The target was the protein with UniProt accession Q8C9A2.

Target sequence: PPEETLSLWKGEQARLKARVVDRDTEAWQRDPSFSGLQKVGGVDVSFVKGDSVRACASLVVLSYPELKVVYEDSRMVGLKAPYVSGFLAFREVPFLVELVQRLQEKEPDLMPQVVLVDGNGVLHQRGFGVACHLGVLTELPCIGVAKKLLQVDGLENNALHKEKIVLLQAGGDTFPLIGSSGTVLGMALRSHDHSTKPLYVSVGHRISLEVAVRLTHHCCRFRIPEPIRQADIRSREYI

Starting nanobody, numbered sequentially along the chain: QVQLQESGGGLVQAGGSLRLSCTTSGFTFSSYAFSWFRQAPGEEREFVGEISTSGDKIRYADSVKGRFTISRDNAKNTFYLQMNSLKTEDTAVYYCARDSHLSGYGYDNWFDPWGQGTQVTVSS

Folding the sequences together gives this model.
């Protein structure tokens, strides 16, 4: 894309980043067993193979703690913005916001109290990933859950990082992702006893990192948290 | 008893050098990675750098990169922080910490134990 577009996107990320809340804002978040949490959302955007324009965006809502799907909405969408590393959200977030708006119109009682997002939150080149973007625009608590380490702020998938992964021995084990700036950007999480590849959890909006990691772990029946897994399944069915 | 003890702190003039040691006991030193942190009055504890189990990977905070060097000596169960070109901003209590295997979601569970700290004061 043109240099003008990238400059505008950087400016927009900076403006919206000021609205991120990286602390707990909901009563259920302060409860050790998440009493009061009944609905957890998951979102996904999956691309048509060989097609840079067509994708399917999905929103699911699951009951908590049962992790049963109680709402789903999947739509084929036409992507208008090109993929650019560090600016992924500009491709995807408008459609995810639309799905949340549709839920508010169709089944407002099923609005999730938190959304798990496939991608990063504050663990990002400019501290404002897709989970932050969605969270700020919807004012829903959001958690970023990435499957691969984003190598920013001195974080590298090197021998030291792999050594730390080996030390994660059981589901729920973590280590902090401390940037060279000294900032704690997220946590690596072994999400399940039988999964050796960690998840990389970071704050999106209106949640503390500790609570985000704990909830993500509690949502994992497999490596990938159930809300994200179910959204991905629905998206793949449409493409 | 698992213990870490910092030594080598003191008063030094800006531009000077100081070497901190973290002596350990009660566990197999060569099996663990280690980190240095520092804390200035009224501030949160700040990451300084870390060294891998083998010593072949070392990472530094931006504020000290190029000026500080971390190393370890498995024969002496000790790891070090060499501080050169010191600035008044480097004034702090310096802590060493062992990377812990403890399960948990909070930052406190990753570093256990911590040393007691050693004061470094850099005068202008």
């Amino acid at each position: 894309p043109p240099e003008e577009t990238l400059s505008l996107w950087k400016g927009e990320q900076a403006r919206l980043k000021a609205r991120v809340v990286d602390r707990d804002t909901e009563a259920w978040q302060r409860d050790p067993s998440f009493s009061g949490l009944q609905k957890v959302g998951g979102v996904d955007v999956s691309f048509v193979k060989g097609d840079s324009v067509r994708a399917c965006a999905s929103l699911v809502v699951l009951s908590y703690p049962e992790l049963k799907v109680v709402y789903e909405d999947s739509r084929m969408v036409g992507l208008k913005a090109p993929y650019v590393s560090g600016f992924l959200a500009f491709r995807e977030v408008p459609f995810l916001v639309e799905l949340v708006q549709r839920l508010q119109e169709k089944e407002p009682d099923l609005m999730p109290q938190v959304v798990l997002v496939d991608g990063n939150g504050v663990l990002h080149q400019r501290g404002f990933g897709v989970a932050c973007h969605l969270g700020v625009l919807t004012e829903l608590p959001c958690i970023g859950v990435a499957k691969k380490l984003l190598q920013v702020d001195g974080l590298e998938n090197n021998a030291l990082h792999k050594e730390k992964i080996v030390l994660l021995q059981a589901g729920g084990d973590t280590f902090p992702l401390i940037g060279s700036s000294g900032t704690v950007l997220g946590m690596a999480l072994r999400s399940h006893d039988h999964s050796t590849k960690p998840l990389y959890v970071s704050v999106g909006h209106r949640i503390s990192l500790e609570v985000a990691v704990r909830l993500t772990h509690h949502c994992c029946r497999f490596r990938i948290p159930e809300p994200i897994r179910q959204a991905d399944i629905r998206s793949r069915e449409y493409i | 008893q698992v213990q870490l003890q910092e030594s080598g702190g003191g008063l030094v003039q800006a531009g000077g050098s100081l070497r901190l040691s973290c002596t350990t006991s009660g566990f197999t030193f060569s099996s663990y990675a280690f980190s240095w942190f520092r804390q200035a009055p009224g501030e949160e504890r700040e990451f300084v750098g870390e060294i891998s189990t083998s010593g072949d990977k070392i990472r530094y905070a931006d504020s000290v990169k190029g000026r500080f060097t971390i190393s370890r000596d498995n024969a002496k169960n000790t790891f070090y922080l060499q501080m050169n070109s010191l600035k008044t901003e480097d004034t702090a209590v310096y802590y060493c910490a062992r990377d812990s295997h403890l399960s948990g979601y909070g930052y406190d569970n990753w570093f256990d134990p911590w040393g007691q700290g050693t004061q470094v004061t850099v005068s202008s």

All structures and binding outcomes here were computed, and none was measured.

The variant bearing W110I was predicted to engage the target far less tightly than the starting design, which served as the first baseline. In the binder's CDR3, W110 had hydrogen-bonded to target T174 and rested against T174, P176 and M187. Isoleucine gave no reliable model of the complex, plausibly because it lacks both the broad ring and its hydrogen-bond donor.

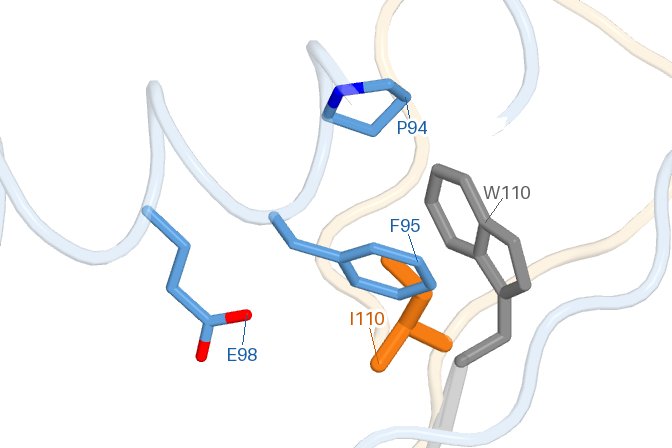
W110I with target P94, F95 and E98, the earlier binder overlaid on the new pose (old side chain gray, new one orange, target residues blue). Here and below, any dashes link polar atoms that lie close in one sampled model; the discussion ignores those that don't recur across predictions.

Next came T53N in CDR2, which worsened predicted binding. Binder T53 had hydrogen-bonded to target E163 through its backbone and its side chain. The variant could not be placed with confidence, so I could only infer that the longer amide suited this helical glutamate less well than a hydroxyl did.

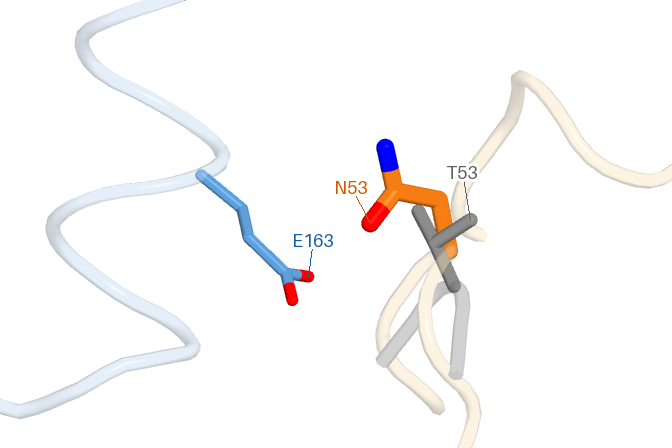
T53N shown with target E163.

T53A was evaluated at the same position, and the computed call was strongly unfavorable. Again the binding geometry was uncertain. Alanine has no side-chain donor to offer target E163, which suggested that a backbone hydrogen bond alone was insufficient.

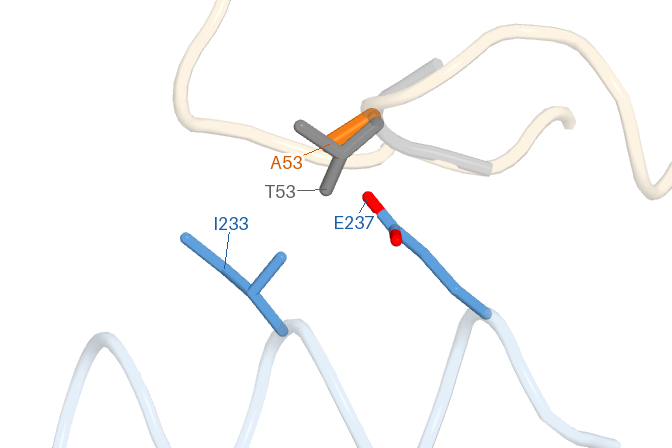
T53A with target I233 and E237, the earlier binder overlaid on the new pose.

With T53S, the binder was modelled to hold the target more tightly than the baseline did. Serine kept the backbone and side-chain hydrogen bonds to target E163, so the contacts did not explain the gain. Dropping the methyl group may have let the hydroxyl settle more comfortably. T53S was carried forward.

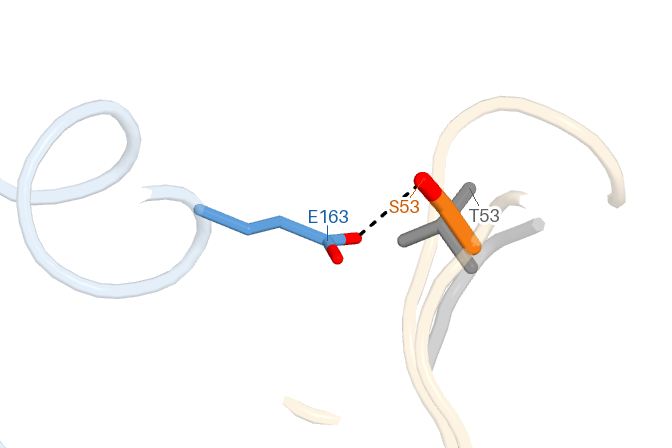
T53S shown with target E163.

Then came Y105F in CDR3, which weakened predicted binding. Binder Y105 had lain against target V213, R214 and H217 and hydrogen-bonded to H217. Phenylalanine kept V213 and R214 and reached T174 and E210, but lost H217 altogether. Elsewhere, binder W110 gained contact with target T174, while binder F111 lost target P176. The new packing apparently did not repay the loss of the hydroxyl.

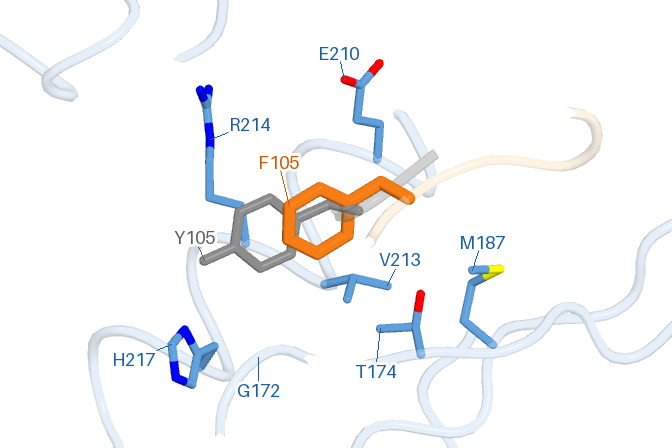
Y105F among target T174, E210, V213, R214 and H217.

For E50M in CDR2, the prediction was heavily unfavorable. Binder E50 had formed a salt bridge with target K164 and leaned on L160, whereas the variant yielded no trustworthy pose. Methionine could in principle still cover a leucine, so the missing negative charge was the likelier problem.

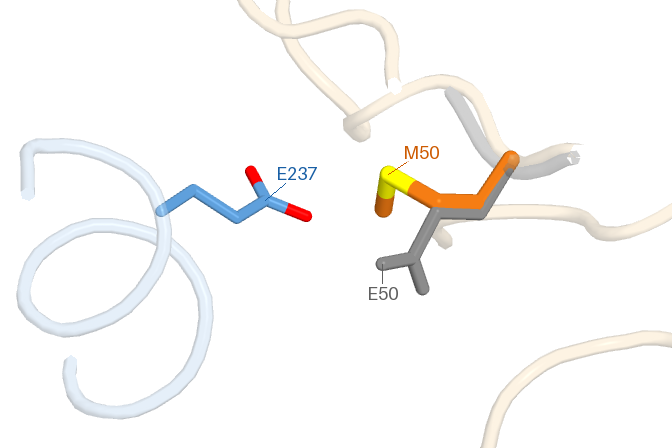
E50M with target E237, the earlier binder overlaid on the new pose.

The binder carrying S53F was expected to bind far more weakly than the baseline. Its placement was uncertain, but the substitution removed the hydroxyl that had bonded to target E163 and added a bulky ring. Taken together, the variants at this position suggested a need for a small hydroxyl-bearing side chain, with serine ahead of threonine.

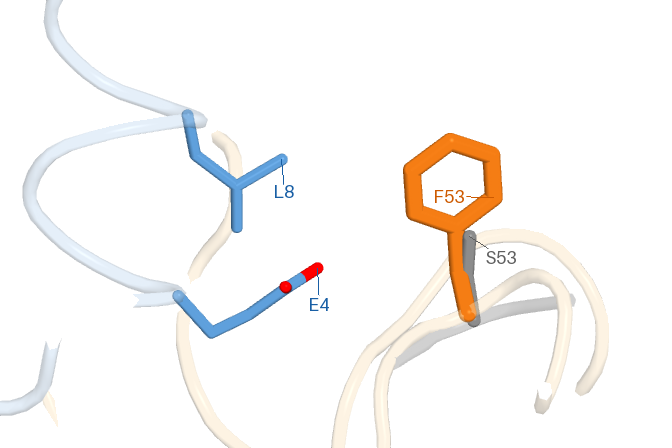
S53F with target E4 and L8, the earlier binder overlaid on the new pose.

Y105W followed, and it greatly improved predicted binding. Tryptophan gave up tyrosine's contacts with target R214 and H217, kept V213, and added M187, L209 and E210. Like phenylalanine, it lost the H217 hydrogen bond, so that bond was evidently dispensable. My reading was that the larger ring more than compensated by reaching hydrophobic M187 and L209, which phenylalanine had not done. Y105W joined T53S in the baseline.

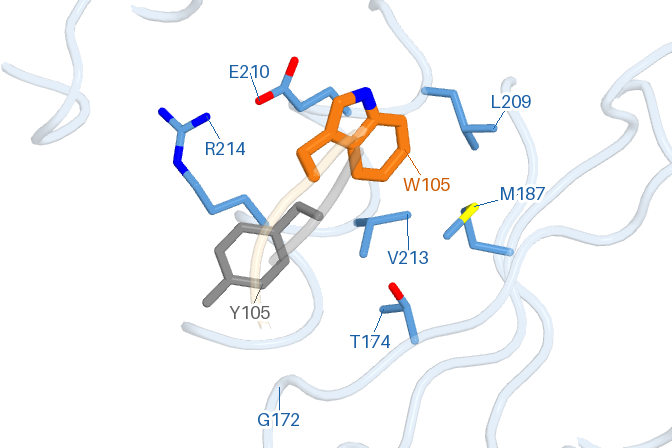
Y105W among target M187, L209, E210, V213 and R214.

K57M+R59H was assessed in CDR2, and the computed verdict was strongly unfavorable. Binder K57 had only grazed target N158, A159 and L160, and methionine sat against them more fully. Binder H59 kept arginine's hydrogen bond to the target I178 backbone, touched G154 and S180, and removed a like-charge pairing with K164. Framework F37 of the binder lost contact with I178. These mostly benign-looking changes did not explain so large a drop, and neither substitution could be blamed alone.

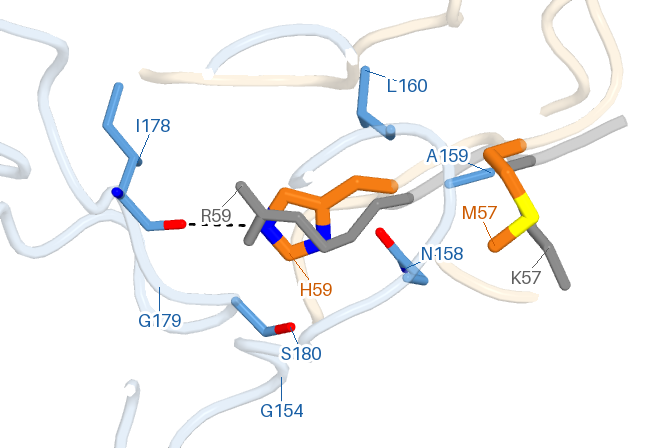
K57M+R59H with target G154, N158, A159, L160, I178 and S180.

The variant bearing S52Y+K57D was predicted to engage the target much less tightly than the baseline. Binder S52 had touched only target L160, while tyrosine also reached A159 and E163. Binder D57 replaced lysine's glancing contacts with hydrogen bonds to target N158 and the L160 backbone, plus packing against L160. New hydrogen bonds also linked binder A33, D62 and H101 to target E163, S181 and L167, respectively. The richer contacts did not account for the result, though crowding by the ring or the cost of desolvating aspartate might have contributed.

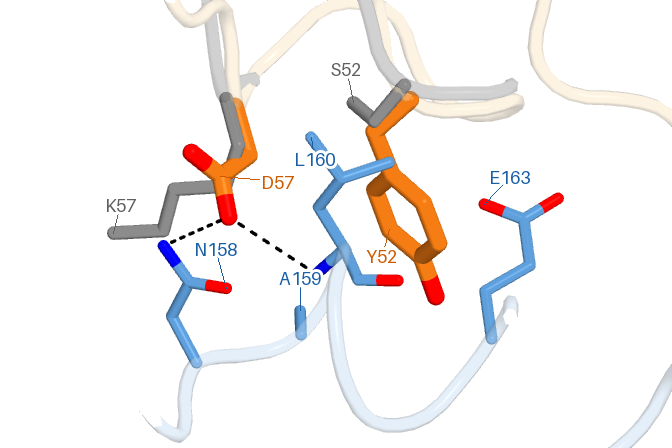
S52Y+K57D with target N158, A159, L160 and E163.

Next was K57T+H101V, which strengthened modelled binding. Binder T57 settled against target N158 and L160, which lysine had merely brushed. In CDR3, binder H101 had touched target L167 and Q169, whereas valine met L167 and L168. Binder R59 also gained contact with target L160. Compact branched side chains plausibly suited these leucine-rich surfaces, although their separate contributions were unresolved. Both substitutions entered the baseline.

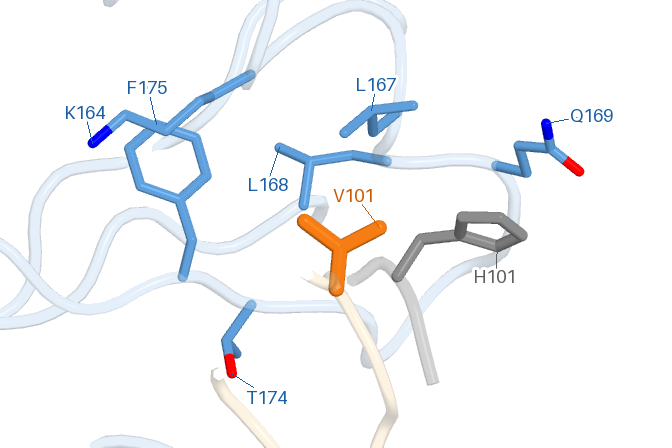
H101V among target K164, L167, L168, Q169, T174 and F175.

R59P+V101H was evaluated, and the prediction was sharply unfavorable. Binder R59 had touched target L160 and hydrogen-bonded to the I178 backbone, while binder V101 had covered target L167 and L168. No dependable complex emerged for the variant. Histidine at 101 had been tolerated earlier, so I suspected proline, which cannot donate a hydrogen bond and can distort the backbone, but it was not tested alone.

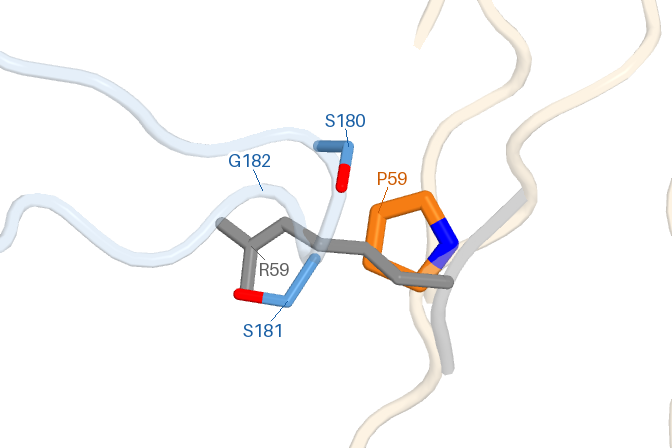
R59P with target S180, S181 and G182, the earlier binder overlaid on the new pose.

The binder with R59V was computed to hold the target less tightly than the baseline. Valine kept contact with target L160 but lost the hydrogen bond to the I178 backbone. Binder D62 gained a hydrogen bond to target S180, and binder V101 lost target L168. Arginine's reach and hydrogen bond seemed to outweigh any repulsion from nearby target K164.

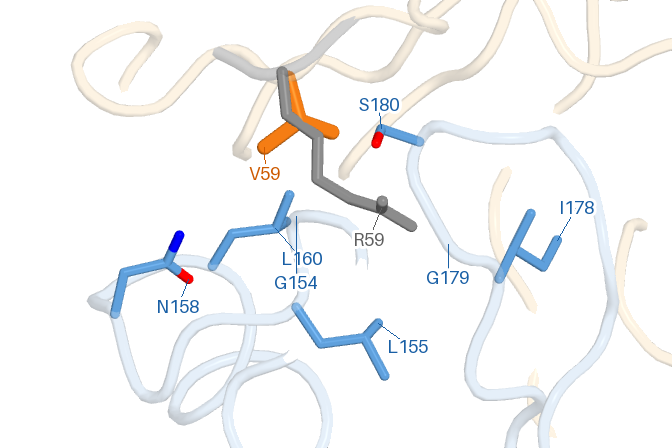
R59V among target G154, L155, N158, L160, I178 and S180.

Then came R59W, which greatly worsened predicted binding. No credible pose was available to compare with arginine's contacts at target L160 and I178. A rigid, bulky ring may have been unable to fit where the flexible arginine had reached the target backbone.

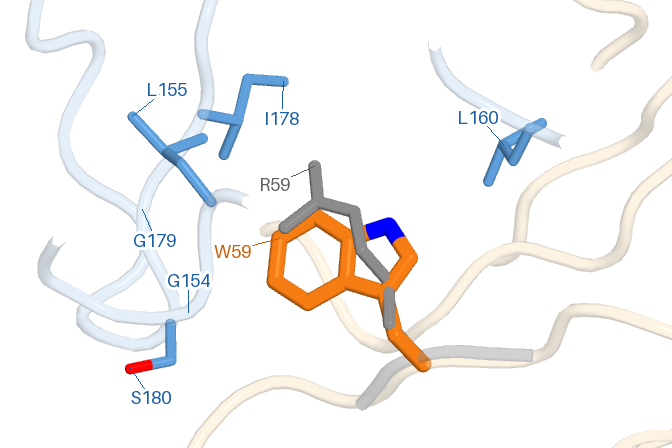
R59W with target G154, L155, L160, I178, G179 and S180.

The best design overall was T53S+K57T+H101V+Y105W. Its interface was modelled with confidence, and its predicted binding was far better than that of the start.

Final sequence: QVQLQESGGGLVQAGGSLRLSCTTSGFTFSSYAFSWFRQAPGEEREFVGEISSSGDTIRYADSVKGRFTISRDNAKNTFYLQMNSLKTEDTAVYYCARDSVLSGWGYDNWFDPWGQGTQVTVSS

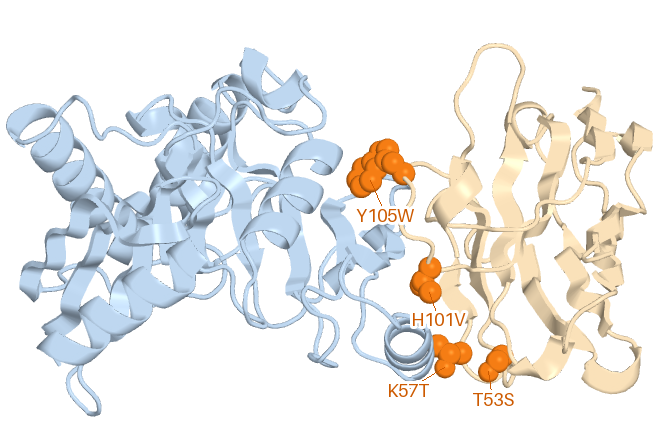
The whole final complex, with the target pale blue, the binder pale orange and the side chains that differ from the start as orange spheres.

The predictions favored a binder that met the target's E163/K164 helix with well-matched polar groups: serine at binder position 53 for E163, and glutamate at 50 for K164. They also favored arginine at 59, reaching the target I178 backbone despite the nearby positive charge. CDR3 did best with broad hydrophobic coverage, placing binder W105 on target M187, L209 and V213, and binder W110 on target P176, V184 and M187. Compact T57 and V101 were preferred as a pair, against target L160 and L167/L168 respectively. Binder F37, F47 and F111 gathered around target I178, though they were never varied.

On the same predictions, the things to avoid were losing the hydroxyl at 53 or the charge at 50, shrinking either tryptophan, and replacing R59. The pairs S52Y+K57D and K57M+R59H were also disfavored even though they added contacts, so a busier interface was not by itself a sign of tighter predicted binding.